Student: An aspartate stands out from the largely hydrophobic helical surface at this site on ParE, a plasmid stabilization system protein from the Telluria group.

The target sequence is: MRLLISRRAACDLDEIAGYIARHNLQRAASFVVELRQQCQALTRMPLAFRARSDVFPGLRICSYQRYLILYRAEGGAVHVLRIAHSARDLRALLQ

The starting nanobody is: QVQLQESGGGLVQAGGSLRLSCAASGNTYILIIMGWYRQAPGKEREFVAAITRDGDTSYADSVKGRFTISRDNAKNTVYLQMNSLKPEDTAVYYCASYWLQYWGQGTQVTVSS

In silico complex, binder last:
Amino acid sequence: MRLLISRRAACDLDEIAGYIARHNLQRAASFVVELRQQCQALTRMPLAFRARSDVFPGLRICSYQRYLILYRAEGGAVHVLRIAHSARDLRALLQ
Amino acid sequence: QVQLQESGGGLVQAGGSLRLSCAASGNTYILIIMGWYRQAPGKEREFVAAITRDGDTSYADSVKGRFTISRDNAKNTVYLQMNSLKPEDTAVYYCASYWLQYWGQGTQVTVSS
Repeated sequence: MRLLISRRAACDLDEIAGYIARHNLQRAASFVVELRQQCQALTRMPLAFRARSDVFPGLRICSYQRYLILYRAEGGAVHVLRIAHSARDLRALLQ
Repeated sequence: QVQLQESGGGLVQAGGSLRLSCAASGNTYILIIMGWYRQAPGKEREFVAAITRDGDTSYADSVKGRFTISRDNAKNTVYLQMNSLKPEDTAVYYCASYWLQYWGQGTQVTVSS
């Protein structure tokens, strides 16, 4: 399957990386690499993580550290919709 | 897909300056953190500098005060201004995107004494 990152998810990642980089840019860089690897792994096992179709049709959620990767698997691709801190309100993120 | 293209390398005398450029093309909204690495013959590739989209920077100790990384987000281009160059700075310089986890083709910098 292909990996597709939405523009909104890219903005989310820029914000997260910027937040980490204010304390440790090298850690922000390694986090970006780790998160890329997690997103790529979704393409091999797209149905492995918790389904939350109650929040958004076809939504699945993969946890990585304090963050959630919000995605859908359809049309031969994994679509990453948002990347957000686990304390965030999922419904507000996807309105 | 994103393509990274380095330019600006060349031969320069010790004490001189060069400015490297890294132009990104394609779906460039997912570049996140960009950086420069270098590799001298027979040595491991080593970190030189990195920059976030917001302009936060980090440098290897060997280049602090001499090199400056900068970024033009509108042009999707990252720069490395290299001043006070030394023979030990001789290497192939690679532009990298931490999200893409790959390097450009590299540009040769040669510093003669």

With residues numbered sequentially along each chain, how do the two meet?

Tutor: Every structure and outcome here is a model's prediction, plausible but untested by experiment. That aspartate, target D14, forms a salt bridge with R53 in the binder's CDR2, a loop that also covers target L25. CDR1 spans the target's strand residue I5 and the neighboring helices, while CDR3 lies against target V32, V33 and R36. Each candidate carries substitutions in the binder and is compared with the reference, the best design so far.

Student: D56 in CDR2 only grazes target G18, A21, R22 and L25. Does D56N make this a better binder?

Tutor: Yes, it is predicted to, and this becomes the reference. N56 packs against target A21, while binder W99 loses touch with target C39. A neutral amide probably costs less than a carboxylate to settle against a nonpolar patch.

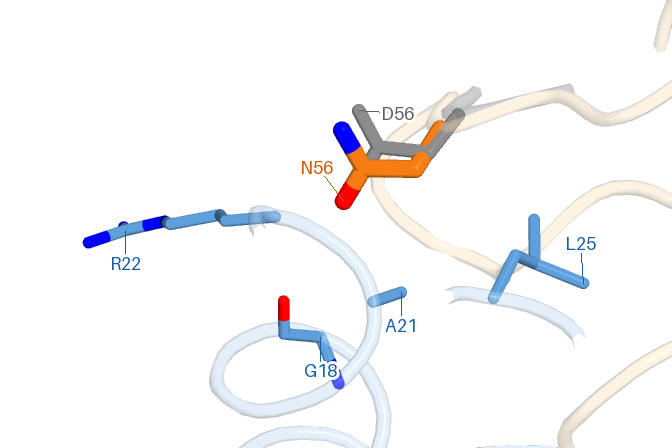
D56N near target G18, A21, R22 and L25, with the old side chain gray, the new one orange and target residues blue. Throughout, dashed lines are the polar contacts of just the one model drawn; the text follows the consensus of the predictions, so the two can differ.

Student: Y29 hydrogen-bonds to the target's I5 backbone and rests on R7 and A10. I33 covers target A17, A28, A29 and V32, R53 pairs with D14, and N56 meets A21. What is your best estimate for Y29F/I33L/R53S/N56S?

Tutor: It weakens binding greatly, by this estimate, and no reliable pose emerges. Losing the tyrosine hydroxyl or the salt bridge could matter, but the effects cannot be separated.

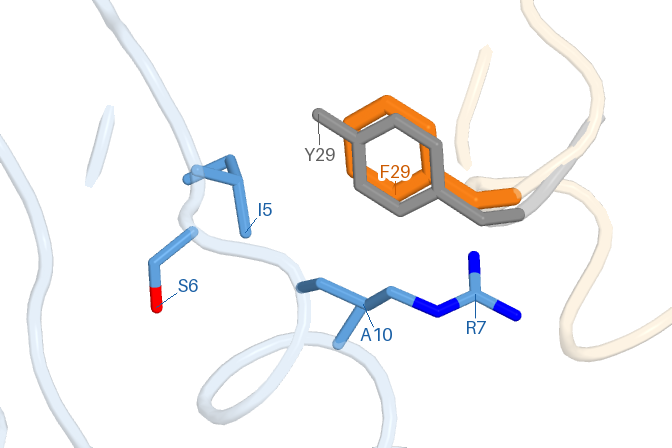
Y29F beside target I5, S6, R7 and A10.

Student: T52 in CDR2 leans on target L25. Is T52L enhancing, neutral or detrimental to predicted affinity?

Tutor: Strongly detrimental, in the prediction. L52 reaches target A17 and A21 as well as L25, but binder I33 loses A17, N56 loses A21 and I32 loses V32. Despite some gains elsewhere, the larger side chain seems to displace its neighbors.

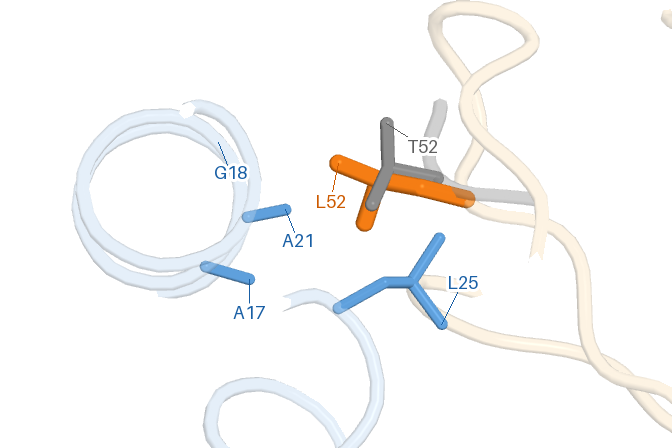
T52L among target A17, G18, A21 and L25.

Student: Y29 lies by target I5, R7 and A10. In CDR2, T52 rests on target L25, I51 brushes it, and D54 skims G18. Is Y29D/I51V/T52V/D54E worth synthesizing if my goal is tighter predicted binding?

Tutor: No, it is expected to bind far worse, and its placement is uncertain. Trading the ring at 29 for a short acid may sacrifice packing, though any of the substitutions could contribute.

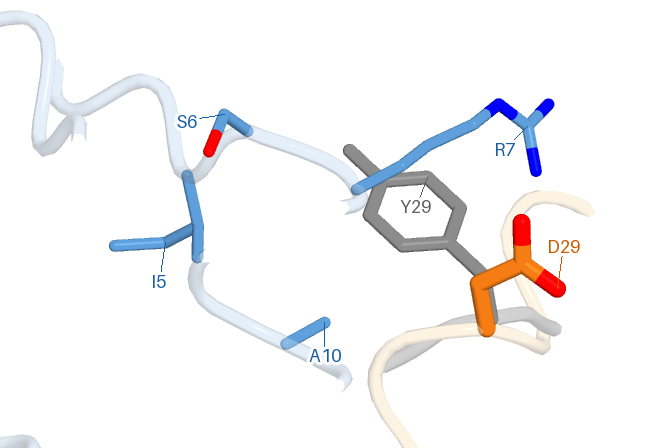
Y29D, laid onto the reference pose, with target I5, S6, R7 and A10.

Student: I32 in CDR1 packs against target L13 and V32, S58 against L25, and Y98 in CDR3 against A29 and V33. Y29 still holds the I5 backbone. Does Y29N/I32E/S58A/Y98V make a better binder?

Tutor: No, the prediction is a much worse one, with no trustworthy pose. Glutamate at 32 would bring a charge into a hydrophobic patch, close to the like charge of target D14. That is a plausible cause, but nothing isolates it.

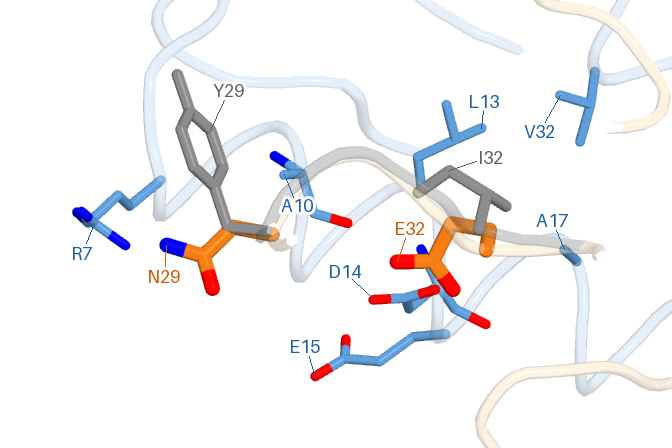
I32E and Y29N, laid onto the reference pose, near target R7, A10, L13, D14 and V32.

Student: I30 in CDR1 sits against target I5 and A10. Would you estimate that I30Y strengthens, weakens or preserves binding?

Tutor: Weakens it considerably, by this estimate. Y30 keeps I5 and hydrogen-bonds to its backbone, but leaves A10. Binder I32 loses target V32, while W99 gains L35. The ring may be too bulky for the loop to sit well, even with a new hydrogen bond.

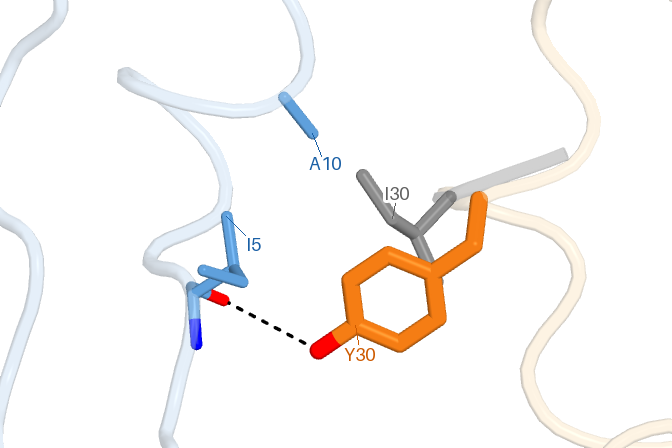
I30Y next to target I5 and A10.

Student: R53 both packs against target D14 and forms the salt bridge. How would you classify R53L?

Tutor: As highly detrimental to predicted affinity. The model cannot place this candidate with confidence. Leucine offers a nonpolar surface but no positive charge, which presumably leaves the target's carboxylate without a partner.

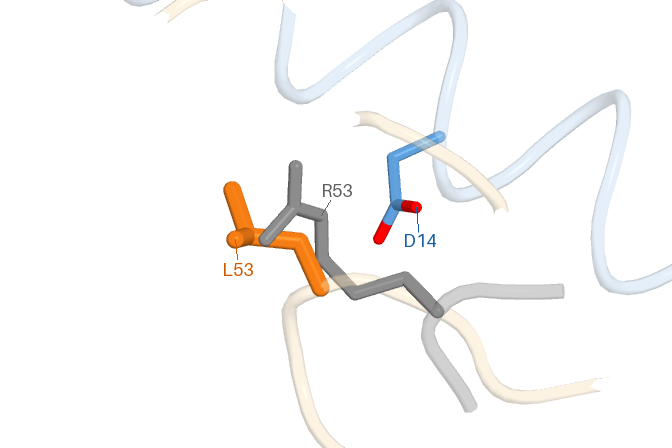
R53L facing target D14.

Student: Y98 lies over target A29 and V33. Is Y98W worth making if I want a design predicted to bind more tightly?

Tutor: No, it is predicted to bind far worse, and no dependable pose is found. The wider indole may not fit against this stretch of helix.

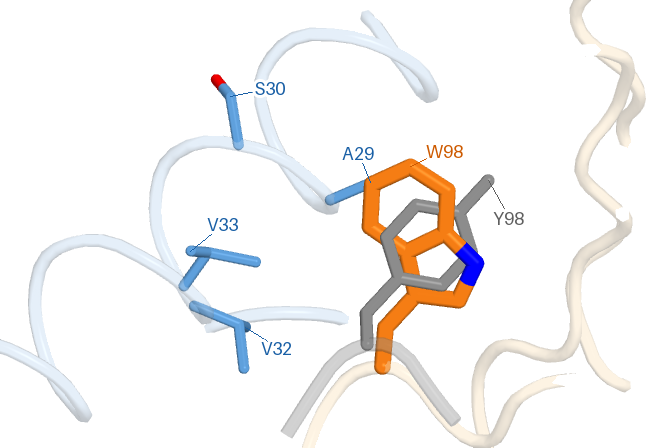
Y98W with target A29, S30, V32 and V33.

Student: I30 touches target I5 and A10, while T52, S58 and, faintly, I51 touch L25. Does I30S/I51L/T52N/S58N improve the binder?

Tutor: No, it is predicted to be much worse, with no clear binding position. Serine removes nonpolar surface beside target I5, and the asparagines put larger polar groups by L25. Both look unfavorable, but neither can be singled out.

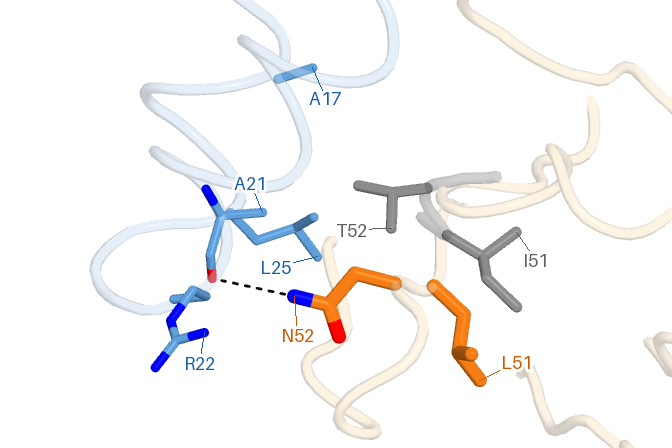
T52N and I51L near target A17, A21, R22 and L25.

Student: Back to Y98, on target A29 and V33. What is your estimate for Y98S?

Tutor: Binding weakens sharply, by this estimate, and the pose becomes uncertain. Serine is probably too small and polar to cover these residues or support the loop. Together with the tryptophan result, this suggests a need for some nonpolar bulk, within limits.

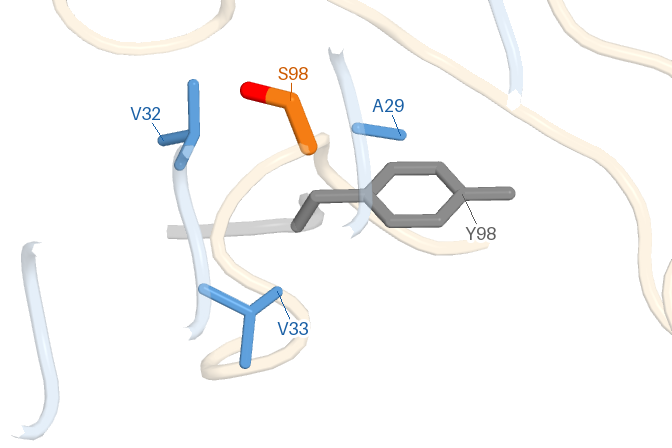
Y98S beside target A29, V32 and V33.

Student: W99 in CDR3 nestles among target I5, L13, V32 and R36, with a backbone hydrogen bond to R36. Is W99F enhancing, neutral or detrimental?

Tutor: Enhancing, according to the model, so it joins D56N in the reference. F99 keeps all those contacts, including the hydrogen bond. Binder I32 shifts from target V32 toward A10 and D14. The smaller ring may fit the hydrophobic pocket more comfortably and let CDR1 settle.

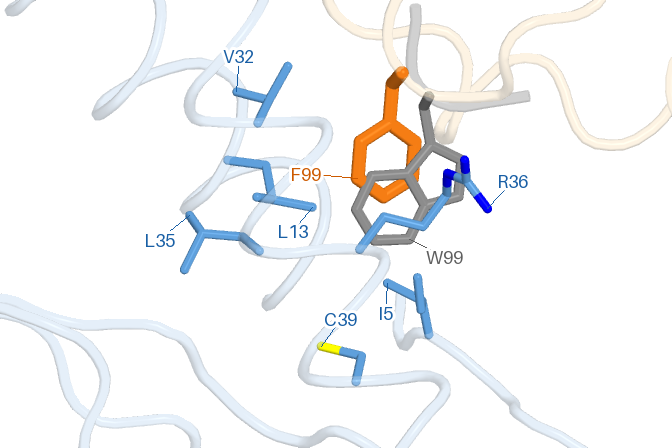
W99F among target I5, L13, V32, L35, R36 and C39.

Student: Q101 in CDR3 touches target V33 and hydrogen-bonds to R36. Is Q101N worth synthesizing?

Tutor: No, on its own it is expected to bind much worse. N101 makes no lasting contact with the target. Being a methylene shorter, it likely falls short of both partners, with nothing in this candidate to compensate.

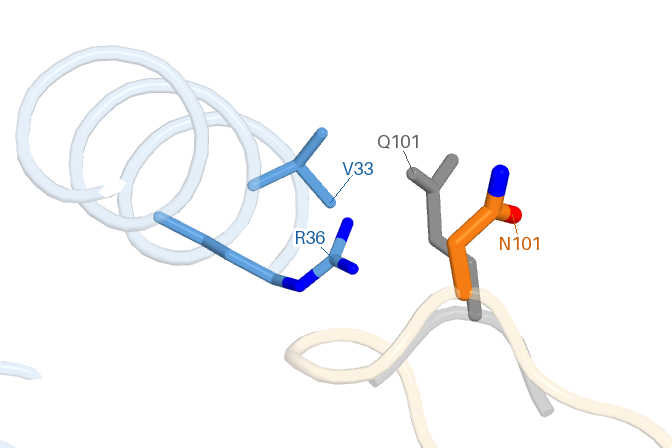
Q101N near target V33 and R36.

Student: In this reference, Y29 rests on target R7 and A10, I32 on A10, L13 and D14, and Y98 on A29, while L100 grazes R36. Does Y29G/I32Y/Y98W/L100V make a better binder?

Tutor: No, a far worse one is predicted, without a reliable pose. Y98W has already done poorly alone. Removing the side chain at 29 and enlarging the one at 32 could add to the damage.

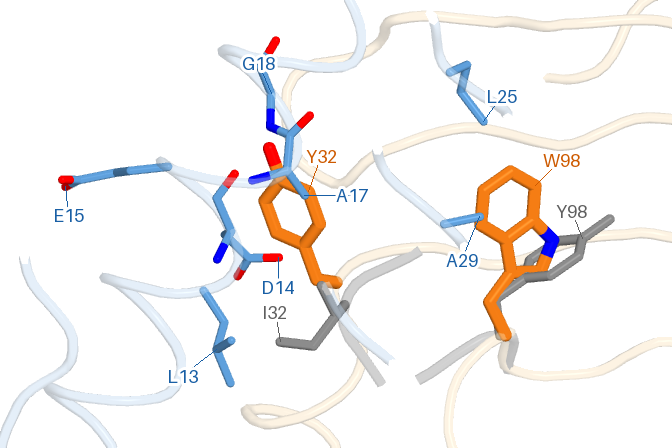
I32Y and Y98W, laid onto the reference pose, near target L13, D14, A17, L25 and A29.

Student: R53 still forms its salt bridge with target D14. Can you estimate the effect of R53F?

Tutor: It weakens binding greatly, by this estimate, and no convincing pose results. Like leucine, phenylalanine cannot pair with a carboxylate, so the common problem is probably the missing charge.

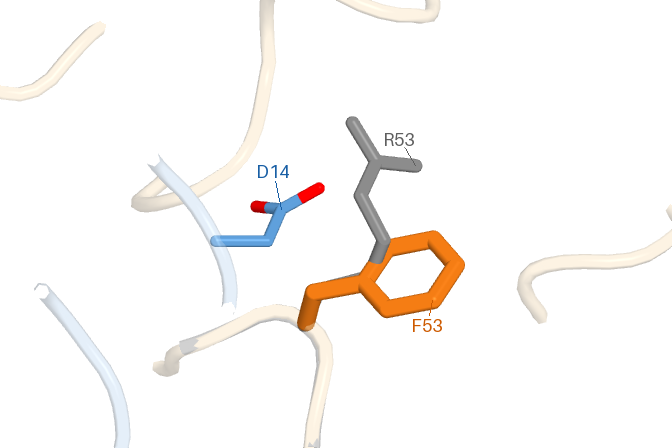
R53F, laid onto the reference pose, opposite target D14.

Student: L100 in CDR3 makes only glancing contact with target R36. How would you classify L100D?

Tutor: Alone, it is predicted to be severely detrimental, and the pose is unresolved. An acid near an arginine sounds attractive, and the old contact is slight, so the contacts do not explain this. The loop's shape may be affected.

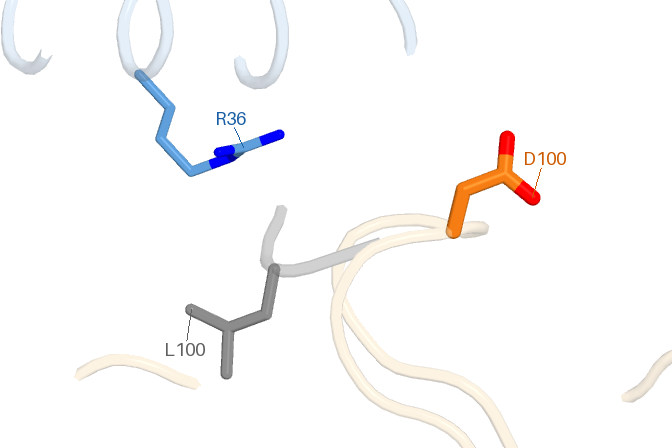
L100D, laid onto the reference pose, by target R36.

Student: D54 in CDR2 forms a salt bridge with target R22 in this reference. Is D54Y worth making?

Tutor: No, it is expected to bind far worse, and the model settles on no pose. Tyrosine gives up the charge pairing and adds bulk beside the helix, either of which could be responsible.

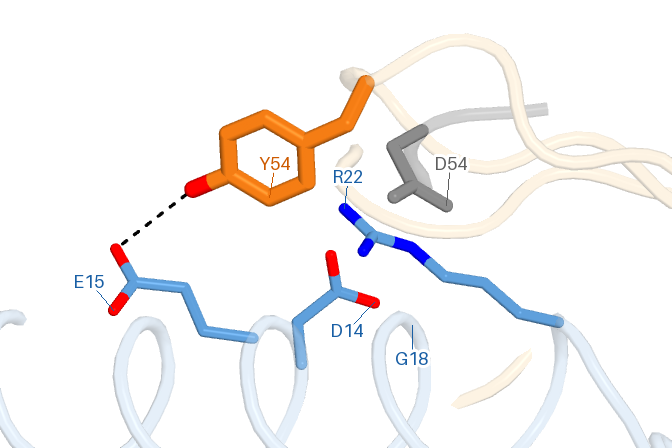
D54Y near target D14, E15, G18 and R22.

Student: I30 packs against target I5 and Y98 against A29. L100 brushes target R36, while Q101 hydrogen-bonds to it and touches V33. Does I30L/Y98L/L100D/Q101N make a better binder?

Tutor: Yes, it is predicted to, and it becomes the reference. L30 keeps target I5, L98 only skims A29 and V33, and D100 grazes R36. N101 has no steady contact, and binder I32 loses target A10. These contacts do not explain the gain, especially as L100D and Q101N each do so poorly alone. The CDR3 substitutions may work together to reshape the loop, but no single substitution can take the credit.

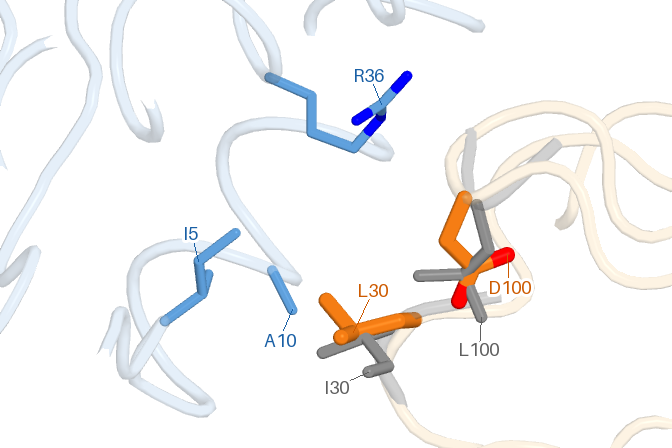
I30L and L100D with target I5, A10 and R36.

Student: Which design is best overall?

Tutor: That last candidate, which carries I30L/D56N/Y98L/W99F/L100D/Q101N. It is predicted to be far better than the starting nanobody, and its interface is modelled with confidence.

Its sequence is: QVQLQESGGGLVQAGGSLRLSCAASGNTYLLIIMGWYRQAPGKEREFVAAITRDGNTSYADSVKGRFTISRDNAKNTVYLQMNSLKPEDTAVYYCASLFDNYWGQGTQVTVSS

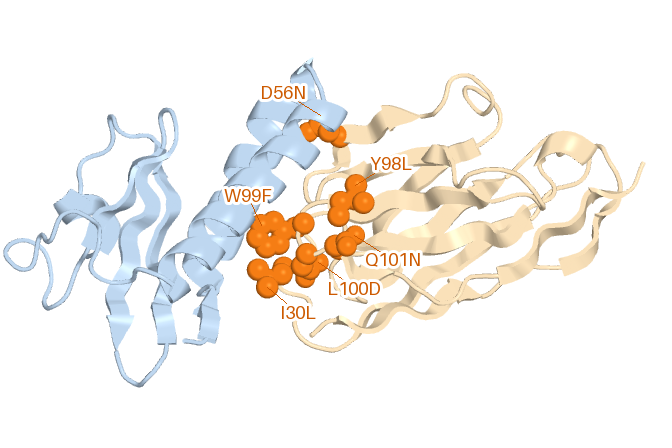
The whole final complex, with the target pale blue, the binder pale orange and side chains that differ from the start as orange spheres.

Student: So what does this target want from a binder?

Tutor: The predictions favor a closely fitted hydrophobic surface with well-placed charge. Binder F99 fills the pocket of target I5, L13, V32 and R36, where it does better than tryptophan. Aliphatic side chains at binder 30, 32 and 33 cover target I5, L13 and the alanines at 17, 28 and 29. Binder Y29 hydrogen-bonds to the I5 backbone, although it is never changed in isolation.

In CDR2, the predictions favor arginine at 53 for target D14, small residues at 52 and 58 over L25, and neutral asparagine at 56 beside A21. Aspartate at 54, near target R22, is preferred to tyrosine.

They argue against hydrophobic replacements for R53, extra bulk such as tyrosine at 30 or leucine at 52, and either tryptophan or serine at 98. Binder D100 and N101 are favored only in the combination that includes L30 and L98, so CDR3 is best judged as a whole.